# Mutations in a minibinder against a Rhodococcus CobE/GbiG protein

The target was the CobE/GbiG C-terminal domain-containing protein from Rhodococcus.

Target sequence: MTDRVVAGVGASSNAPIDGIVDAILAVVGADRTLVSVATIDTKADVLAPVAAALGVSSTSWTAEQLNRVSVPNPSARVRRETGTASVAEAAATLGSGGGRVVTPKTNIGAVSIALACAVD

Starting binder sequence: MTKEFLEAIVRLSKRLIKTGALTPQVIQITRNNAGNAGKIIRDFREELSEEDIEKLREVKRLLKHAEKLSKEETKKALEDFVEVLEKLINQ

In silico complex, binder last:
């Protein structure tokens, strides 16, 4: 049995589709199953082709929705830019159905990724 | 399908070929490419030779069950896929 995880994507700074895919795969690793990806609503158009390349669904969330979620690693800079303290961790949590963050925000190049366990 | 998406799929497939690792996510991406192969046949039939259409049909058939393929079978199918996509992108 492998953990089923949702990848929350925060910063992506002009990364191409395959670059974001590679970052997600690196963070998910060999021992987990990626079930979906999630981000803030202003990045839905960026994440849609990434999800399509991965063969998973995507979700997007407003800054208000993300702000309601307590995250392990809040950022003042991200709060100023988005209205929520962590896009990656909060989106992973919401996309997972409220699951626990199992991989805190990790930066692969310009891409920020967090993982949360999918809730059954 | 956009040219940007096709180029991304080519780059991803080349990296998967190079690494050879068959993690669950790699198997999922590979299986997902069976669907992409089918869409490419439907959307680009007039741009594809009959030989390339048959190659994509075989790619689709194999990748639909990617979890059953050896590393060597996966590599060959992805190489064939990349070959056709690069021709299409460069038209």
């Amino acid at each position: 049995m492998t953990d089923r995880v949702v990848a929350g994507v925060g910063a992506s700074s002009n990364a191409p589709i395959d670059g974001i895919v590679d970052a997600i795969l690196a963070v998910v690793g060999a021992d987990r199953t990626l079930v979906s990806v999630a981000t803030i609503d202003t990045k839905a158009d960026v994440l849609a082709p990434v999800a399509a390349a991965l063969g998973v669904s995507s979700t997007s969330w407003t800054a208000e929705q993300l702000n309601r979620v307590s995250v392990p690693n809040p950022s003042a800079r991200v709060r100023r830019e988005t209205g929520t303290a962590s896009v990656a961790e909060a989106a992973a949590t919401l996309g997972s159905g409220g699951g626990r963050v199992v991989t805190p925000k990790t930066n692969i190049g310009a891409v920020s990724i967090a993982l949360a366990c999918a809730v059954d | 399908m956009t040219k940007e998406f096709l180029e991304a799929i080519v780059r991803l497939s080349k990296r998967l070929i190079k690494t050879g690792a068959l993690t669950p996510q790699v198997i999922q991406i590979t299986r997902n490419n069976a669907g992409n192969a089918g869409k490419i046949i439907r959307d680009f039939r007039e741009e594809l030779s009959e030989e390339d259409i048959e190659k994509l049909r075989e790619v689709k058939r194999l990748l639909k069950h990617a979890e059953k393929l050896s590393k060597e079978e996966t590599k060959k199918a992805l190489e064939d896929f990349v070959e056709v996509l690069e021709k299409l992108i460069n038209q």

All structures and binding outcomes described here were computed, and none was measured.

## Trial 1: R15→S

The binder carrying R15→S was predicted to bind much worse than the starting design, which remained the baseline. R15, on the binder's first helix, had packed against the target's D18 and D22 and formed salt bridges with both. With serine there, the binder could no longer be placed on the target with confidence. Serine is short and uncharged, so the starting arrangement may have depended on arginine's reach toward these acidic residues.

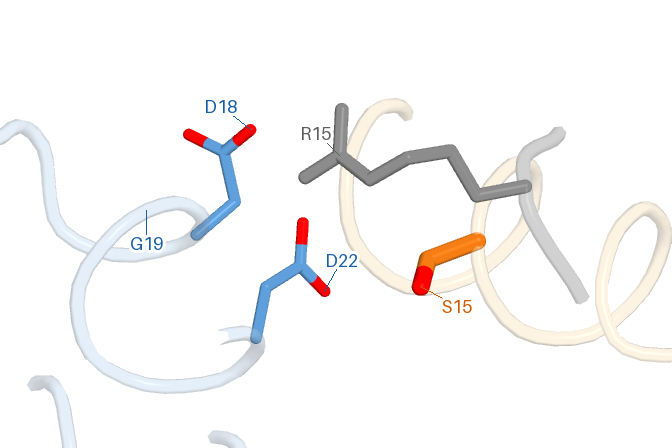
R15→S overlaid on the earlier pose near target D18, G19 and D22, with the old side chain in gray, the new one in orange and the target's residues in blue. The close-ups each come from a single predicted structure, whose polar contacts are dashed; the discussion ignores those that don't recur across predictions.

## Trial 2: A8→S

A8→S was also predicted to bind far worse, and the baseline stayed as it was. The methyl group of A8, on the binder's first helix, had rested against target I17 and D18, whereas the variant had no reliable pose. Serine adds only a hydroxyl, but that group is costly to bury without a hydrogen-bond partner, which may have counted against it beside the nonpolar I17.

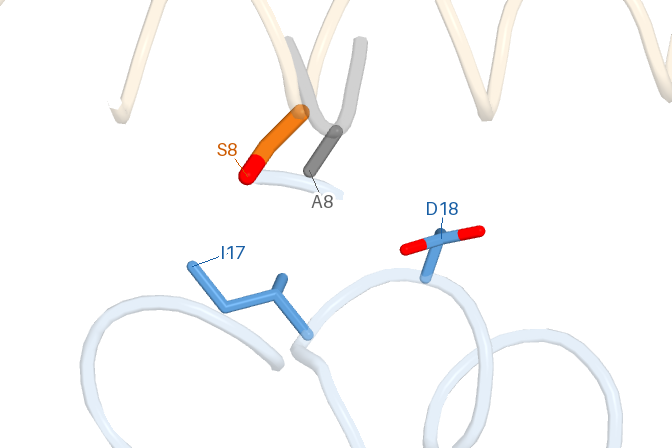
A8→S overlaid on the earlier pose, with target I17 and D18.

## Trial 3: L12→M

With L12→M, the design was predicted to bind better, and it became the baseline. L12, on the binder's first helix, had packed against target D18 and V21. Methionine lay against target A53 instead, and the binder shifted as a whole. Binder A8 moved from target I17 to P49, binder I9 moved from target A53 to A52, and binder F5 lost its contact with A53. On the second helix, binder Q25 gained a hydrogen bond to the backbone of target L25.

Methionine is nonpolar like leucine, but longer, unbranched and more flexible. It plausibly let the first helix settle more comfortably along the target's P49, A52 and A53. With so many contacts changing, the gain may have come from the new pose as much as from methionine's own packing.

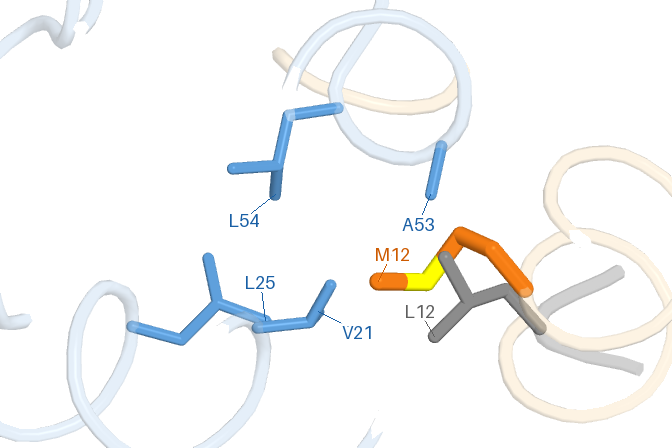
L12→M with the old binder overlaid on the new pose, near target V21, L25, A53 and L54.

## Trial 4: N32→M

Predicted binding became much worse with N32→M, so the mutation was dropped. In the baseline, N32 on the binder's second helix hydrogen-bonded to the backbone of target L54 and packed against G55. No dependable pose emerged for the variant. An exposed stretch of backbone offers polar groups that suit a small amide, and methionine probably brought extra length without being able to replace that hydrogen bond.

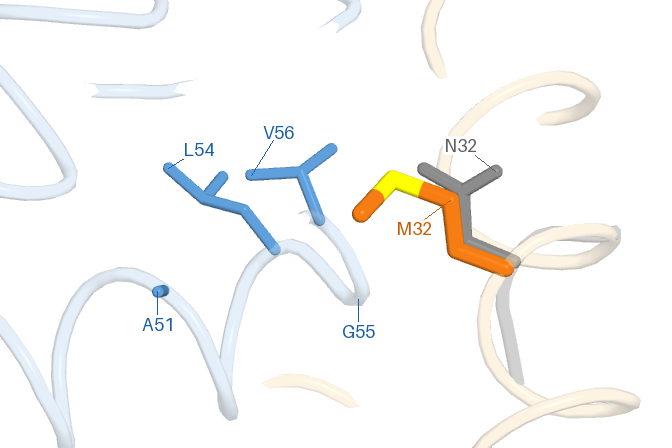
N32→M overlaid on the earlier pose, with target A51, L54, G55 and V56.

## Trial 5: E4→Y

The E4→Y variant was predicted to bind far worse than the baseline and was not kept. E4, near the start of the binder's first helix, had packed against target P49. Aromatic rings often stack well on proline, yet tyrosine left the binder's placement uncertain. The rigid ring may have been too bulky for a spot that a flexible glutamate could occupy.

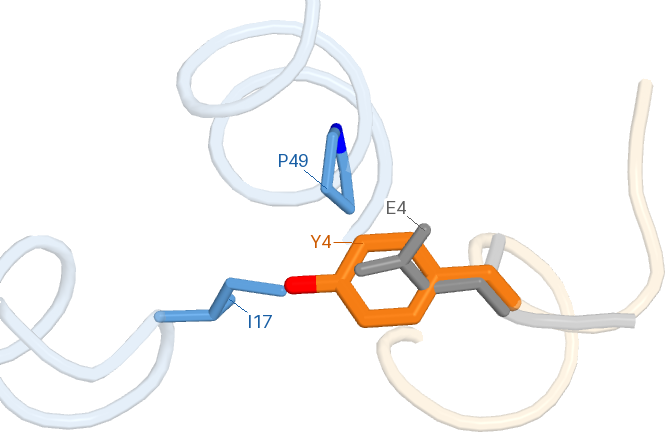
E4→Y overlaid on the earlier pose, with target I17 and P49.

## Trial 6: E4→F

E4→F likewise gave a design predicted to bind much worse, leaving the baseline unchanged. Glutamate's contact with target P49 again gave way to a complex that could not be modelled confidently. Phenylalanine lacks tyrosine's hydroxyl, so that group was unlikely to explain the previous result. The two trials together pointed to something they shared, either the aromatic bulk or the removal of a charged, water-friendly side chain.

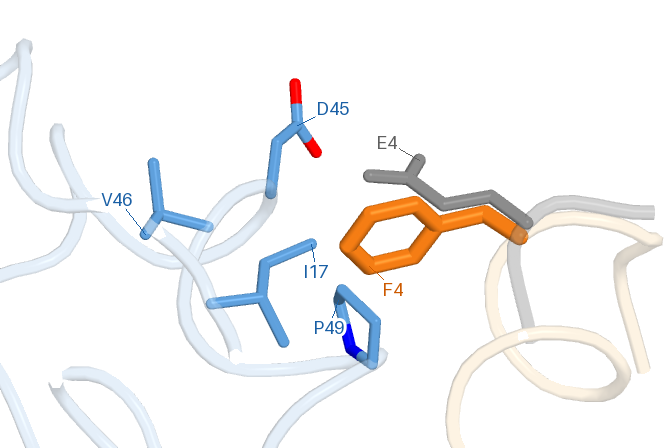
E4→F overlaid on the earlier pose, with target I17, D45, V46 and P49.

## Trial 7: I29→V

For I29→V, the prediction was far worse binding, and isoleucine was retained. I29, on the binder's second helix, had made a nonpolar contact with target L25. The valine variant had no convincing pose. Valine keeps the branching and hydrophobic character of isoleucine but is one carbon smaller, which suggested that the binder needed the full side chain to reach L25 or to support its own helix packing.

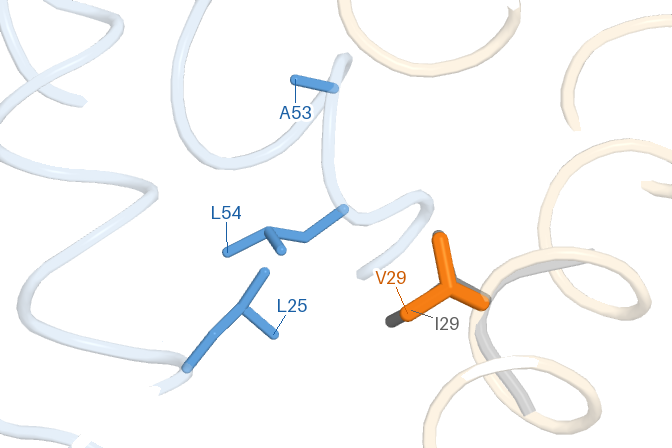
I29→V overlaid on the earlier pose, with target L25, A53 and L54.

## Trial 8: Q28→K

The binder with Q28→K was predicted to bind much worse and did not replace the baseline. Q28, on the second helix, had packed against T33 in a target loop and hydrogen-bonded to the backbone of target R32 and L34. With lysine, no trustworthy arrangement was found. Lysine can donate hydrogen bonds but cannot accept them, and it would bring a positive charge near the target's R32. The added charge or length may have been unwelcome against this loop.

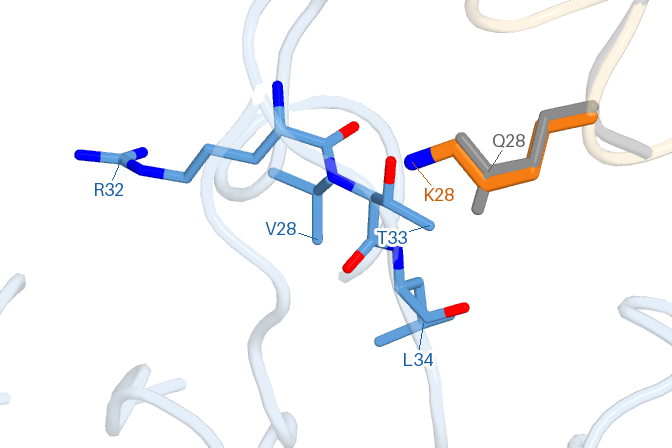
Q28→K overlaid on the earlier pose, with target V28, R32, T33 and L34.

## Trial 9: F5→L/N32→D

Together, F5→L/N32→D were predicted to make binding far worse, and neither was carried forward. F5, on the binder's first helix, had packed against target A48 and A52, while binder N32 had hydrogen-bonded to the backbone of target L54 and touched G55. The double mutant lacked a reliable pose.

Leucine offered a smaller nonpolar surface than phenylalanine. Aspartate kept asparagine's shape but replaced its hydrogen-bond donor with a negative charge, a poor match for a backbone carbonyl. That made position 32 a reasonable suspect, given the result with methionine there, but this trial could not separate the two mutations.

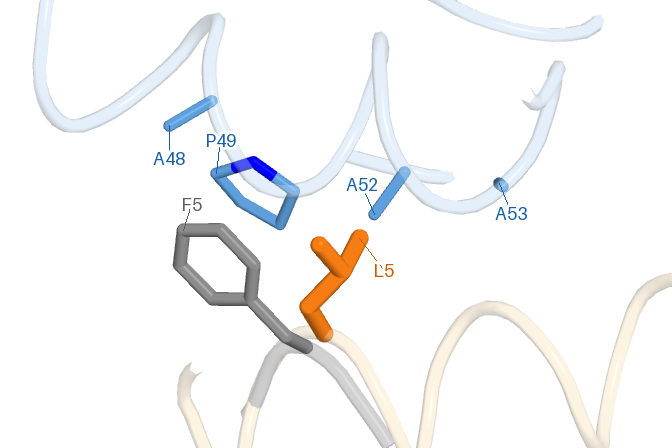
The F5→L mutation of the pair overlaid on the earlier pose, with target A48, P49, A52 and A53.

## Trial 10: A8→L

A8→L was predicted to bind far worse than the baseline, so alanine stayed. Binder A8 had sat against target P49, whereas leucine contacted target I17, D18 and A53 in a shifted pose. Binder F5 and I9 returned to target A53, and binder M12 picked up target V21. Meanwhile, binder I9 left target A52, and binder Q25 lost both its packing and its backbone hydrogen bond with target L25.

The first helix's contacts now resembled those of the starting design. The larger side chain seemed to have pushed the binder out of the arrangement reached with M12, so touching more of the target locally did not pay. Along with the serine result, this suggested that position 8 suited a residue that was both small and nonpolar.

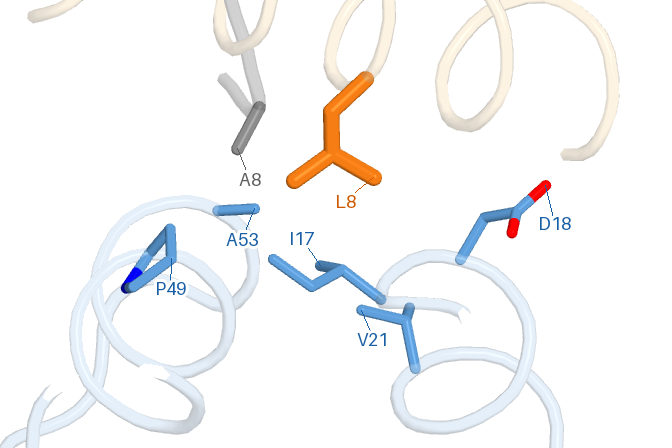
A8→L with target I17, D18, V21, P49 and A53.

## Trial 11: N36→H

Much worse binding was predicted for N36→H, which was set aside. In the baseline, N36 on the binder's second helix formed a hydrogen bond to the backbone of target A52. The histidine variant could not be positioned with any certainty. Histidine can also donate a hydrogen bond, but its ring is larger and presents the donor at a different distance and angle, probably a poor fit for this backbone site.

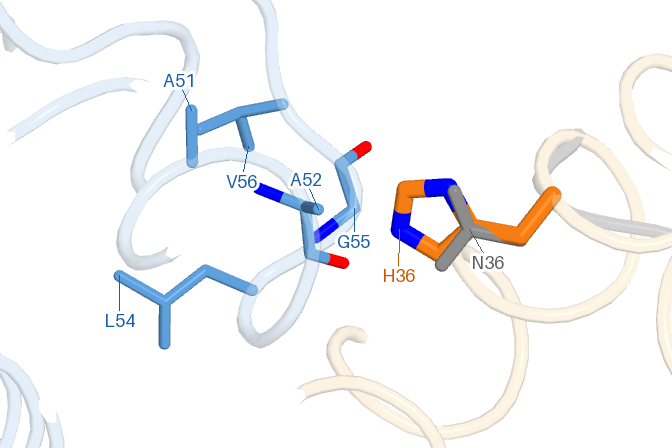
N36→H overlaid on the earlier pose, with target A51, A52, L54, G55 and V56.

## Trial 12: E4→K/E47→R

The double mutant E4→K/E47→R was predicted to bind better and took over as the baseline. Binder E4 had packed against target P49, which lysine only grazed. Position 47, on the binder's second helix, made no consistent contact with the target as either glutamate or arginine.

The contacts therefore did not explain the gain. Both mutations exchanged a negative charge for a positive one, which might have suited a target surface bearing D18, D22 and D45, or altered interactions within the binder. Neither was tested alone, so neither could take the credit. The result did show that position 4 could do without glutamate, at least alongside R47, making ring bulk a likelier explanation for the earlier aromatic results.

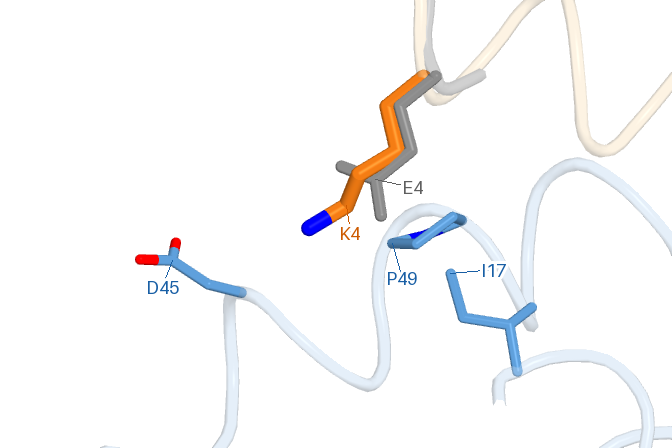
The E4→K mutation of the pair, with target I17, D45 and P49.

## Trial 13: N36→D

N36→D left the design predicted to bind far worse than the new baseline, and asparagine was kept. Binder N36 had still been hydrogen-bonded to the backbone of target A52, but the aspartate variant yielded no credible pose. The two side chains are almost the same size, so crowding was an unlikely cause. Aspartate ordinarily cannot donate a hydrogen bond to a carbonyl. Taken with the histidine trial, this implied that the site needed both a donor and asparagine's compact geometry.

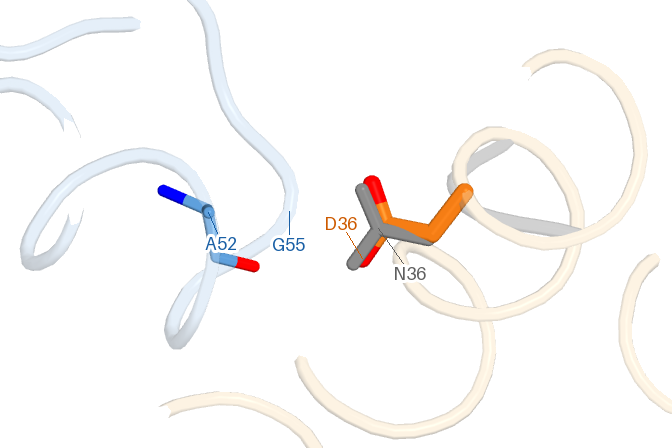
N36→D overlaid on the earlier pose, with target A52 and G55.

## Trial 14: F5→D

The design with F5→D was predicted to bind better, making it the next baseline. Binder F5 had packed against target A48 and A52, and aspartate kept only the contact with A52. Reduced packing did not readily account for an improvement. Aspartate is often favorable near the N-terminus of a helix, where its charge complements the helix dipole, and it may also have spared the binder a partly exposed aromatic ring. Since the ring proved dispensable here, suspicion for the F5→L/N32→D result leaned further toward position 32, though it remained unproven.

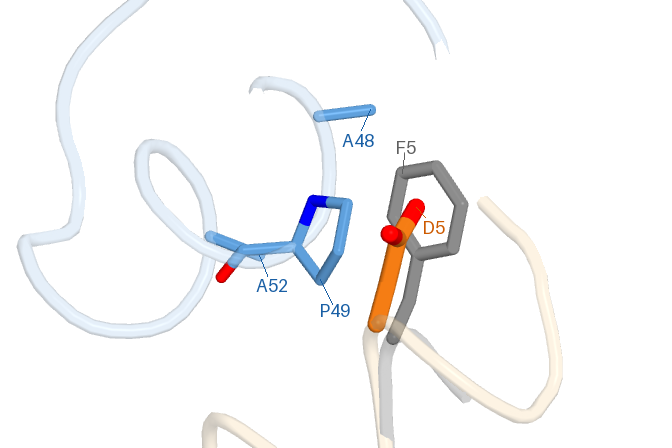
F5→D with target A48, P49 and A52.

## Trial 15: R15→Q

R15→Q was predicted to bind about as well as the baseline, which was left in place. By this stage, binder R15 formed a salt bridge only with target D22, and glutamine made no lasting contact with the target. That bridge apparently contributed little in this design. The contrast with R15→S could reflect the changed pose and sequence, since arginine had originally engaged target D18 as well. It could also reflect glutamine's greater length and stronger preference for helices than serine.

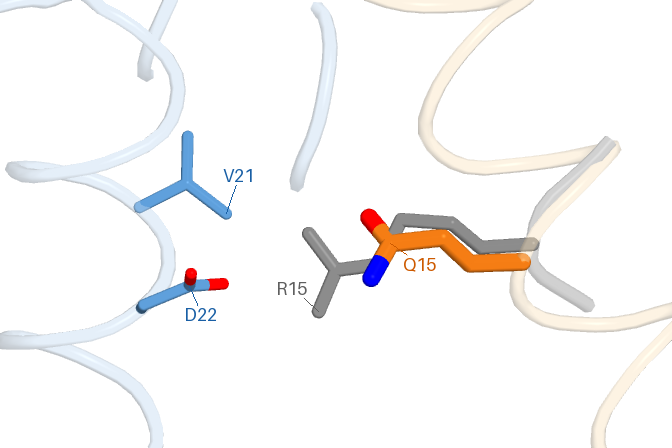
R15→Q with target V21 and D22.

## Trial 16: Q28→S

Predicted binding was essentially unchanged by Q28→S, and the baseline kept its glutamine. Binder Q28 had packed against target T33 and hydrogen-bonded to the backbone of target L34, while serine had no persistent contact with the target. These interactions thus appeared dispensable. The earlier result with lysine more likely arose from what lysine introduced than from the loss of glutamine, although the two trials used different baselines.

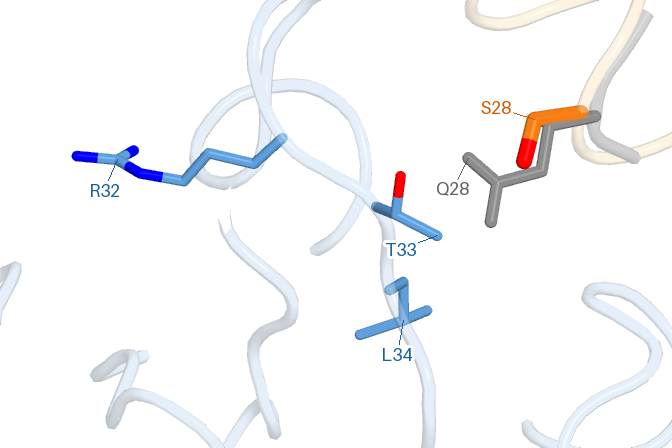
Q28→S with target R32, T33 and L34.

## The final design

The best design overall came from trial 14 and carried E4→K/F5→D/L12→M/E47→R. It was predicted to bind far better than the starting design, with a confidently modelled interface.

Final binder sequence: MTKKDLEAIVRMSKRLIKTGALTPQVIQITRNNAGNAGKIIRDFRERLSEEDIEKLREVKRLLKHAEKLSKEETKKALEDFVEVLEKLINQ

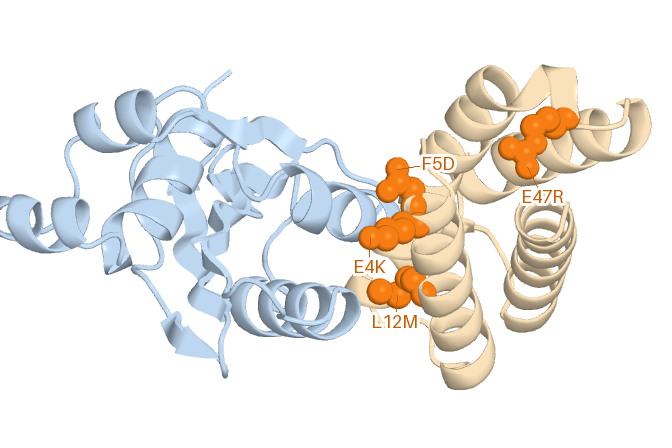
The whole final complex, with the target in pale blue, the binder in pale orange and the side chains that differ from the start as orange spheres.

## What the predictions favored against this target

The predictions favored a close fit of the binder's first helix against target P49, A52 and A53. That meant a small, nonpolar alanine at binder position 8, where both serine and leucine did poorly, and a flexible methionine at position 12. Binder I9 packed against target A52 but was never varied. Near the start of this helix, charged residues were preferred to aromatic ones: aspartate at position 5, and lysine at position 4, the latter tested only together with the distant R47.

On the second helix, the predictions favored isoleucine at binder position 29 against target L25, and asparagines at positions 32 and 36 to hydrogen-bond with the backbone of target L54 and A52. Binder Q25, which bonded to the backbone of target L25 and G29, went untested, as did the first helix's R11 salt bridge to target D18. Binder positions 15 and 28 had some freedom in the final design, accepting glutamine and serine respectively with no predicted gain or loss.

Beyond the poor fits at position 8, the substitutions that the predictions argued against were aromatic rings at binder position 4, valine at 29, lysine at 28, serine at 15 in the starting pose, and every replacement tried for the asparagines at 32 and 36, although aspartate at 32 was tested only in a pair.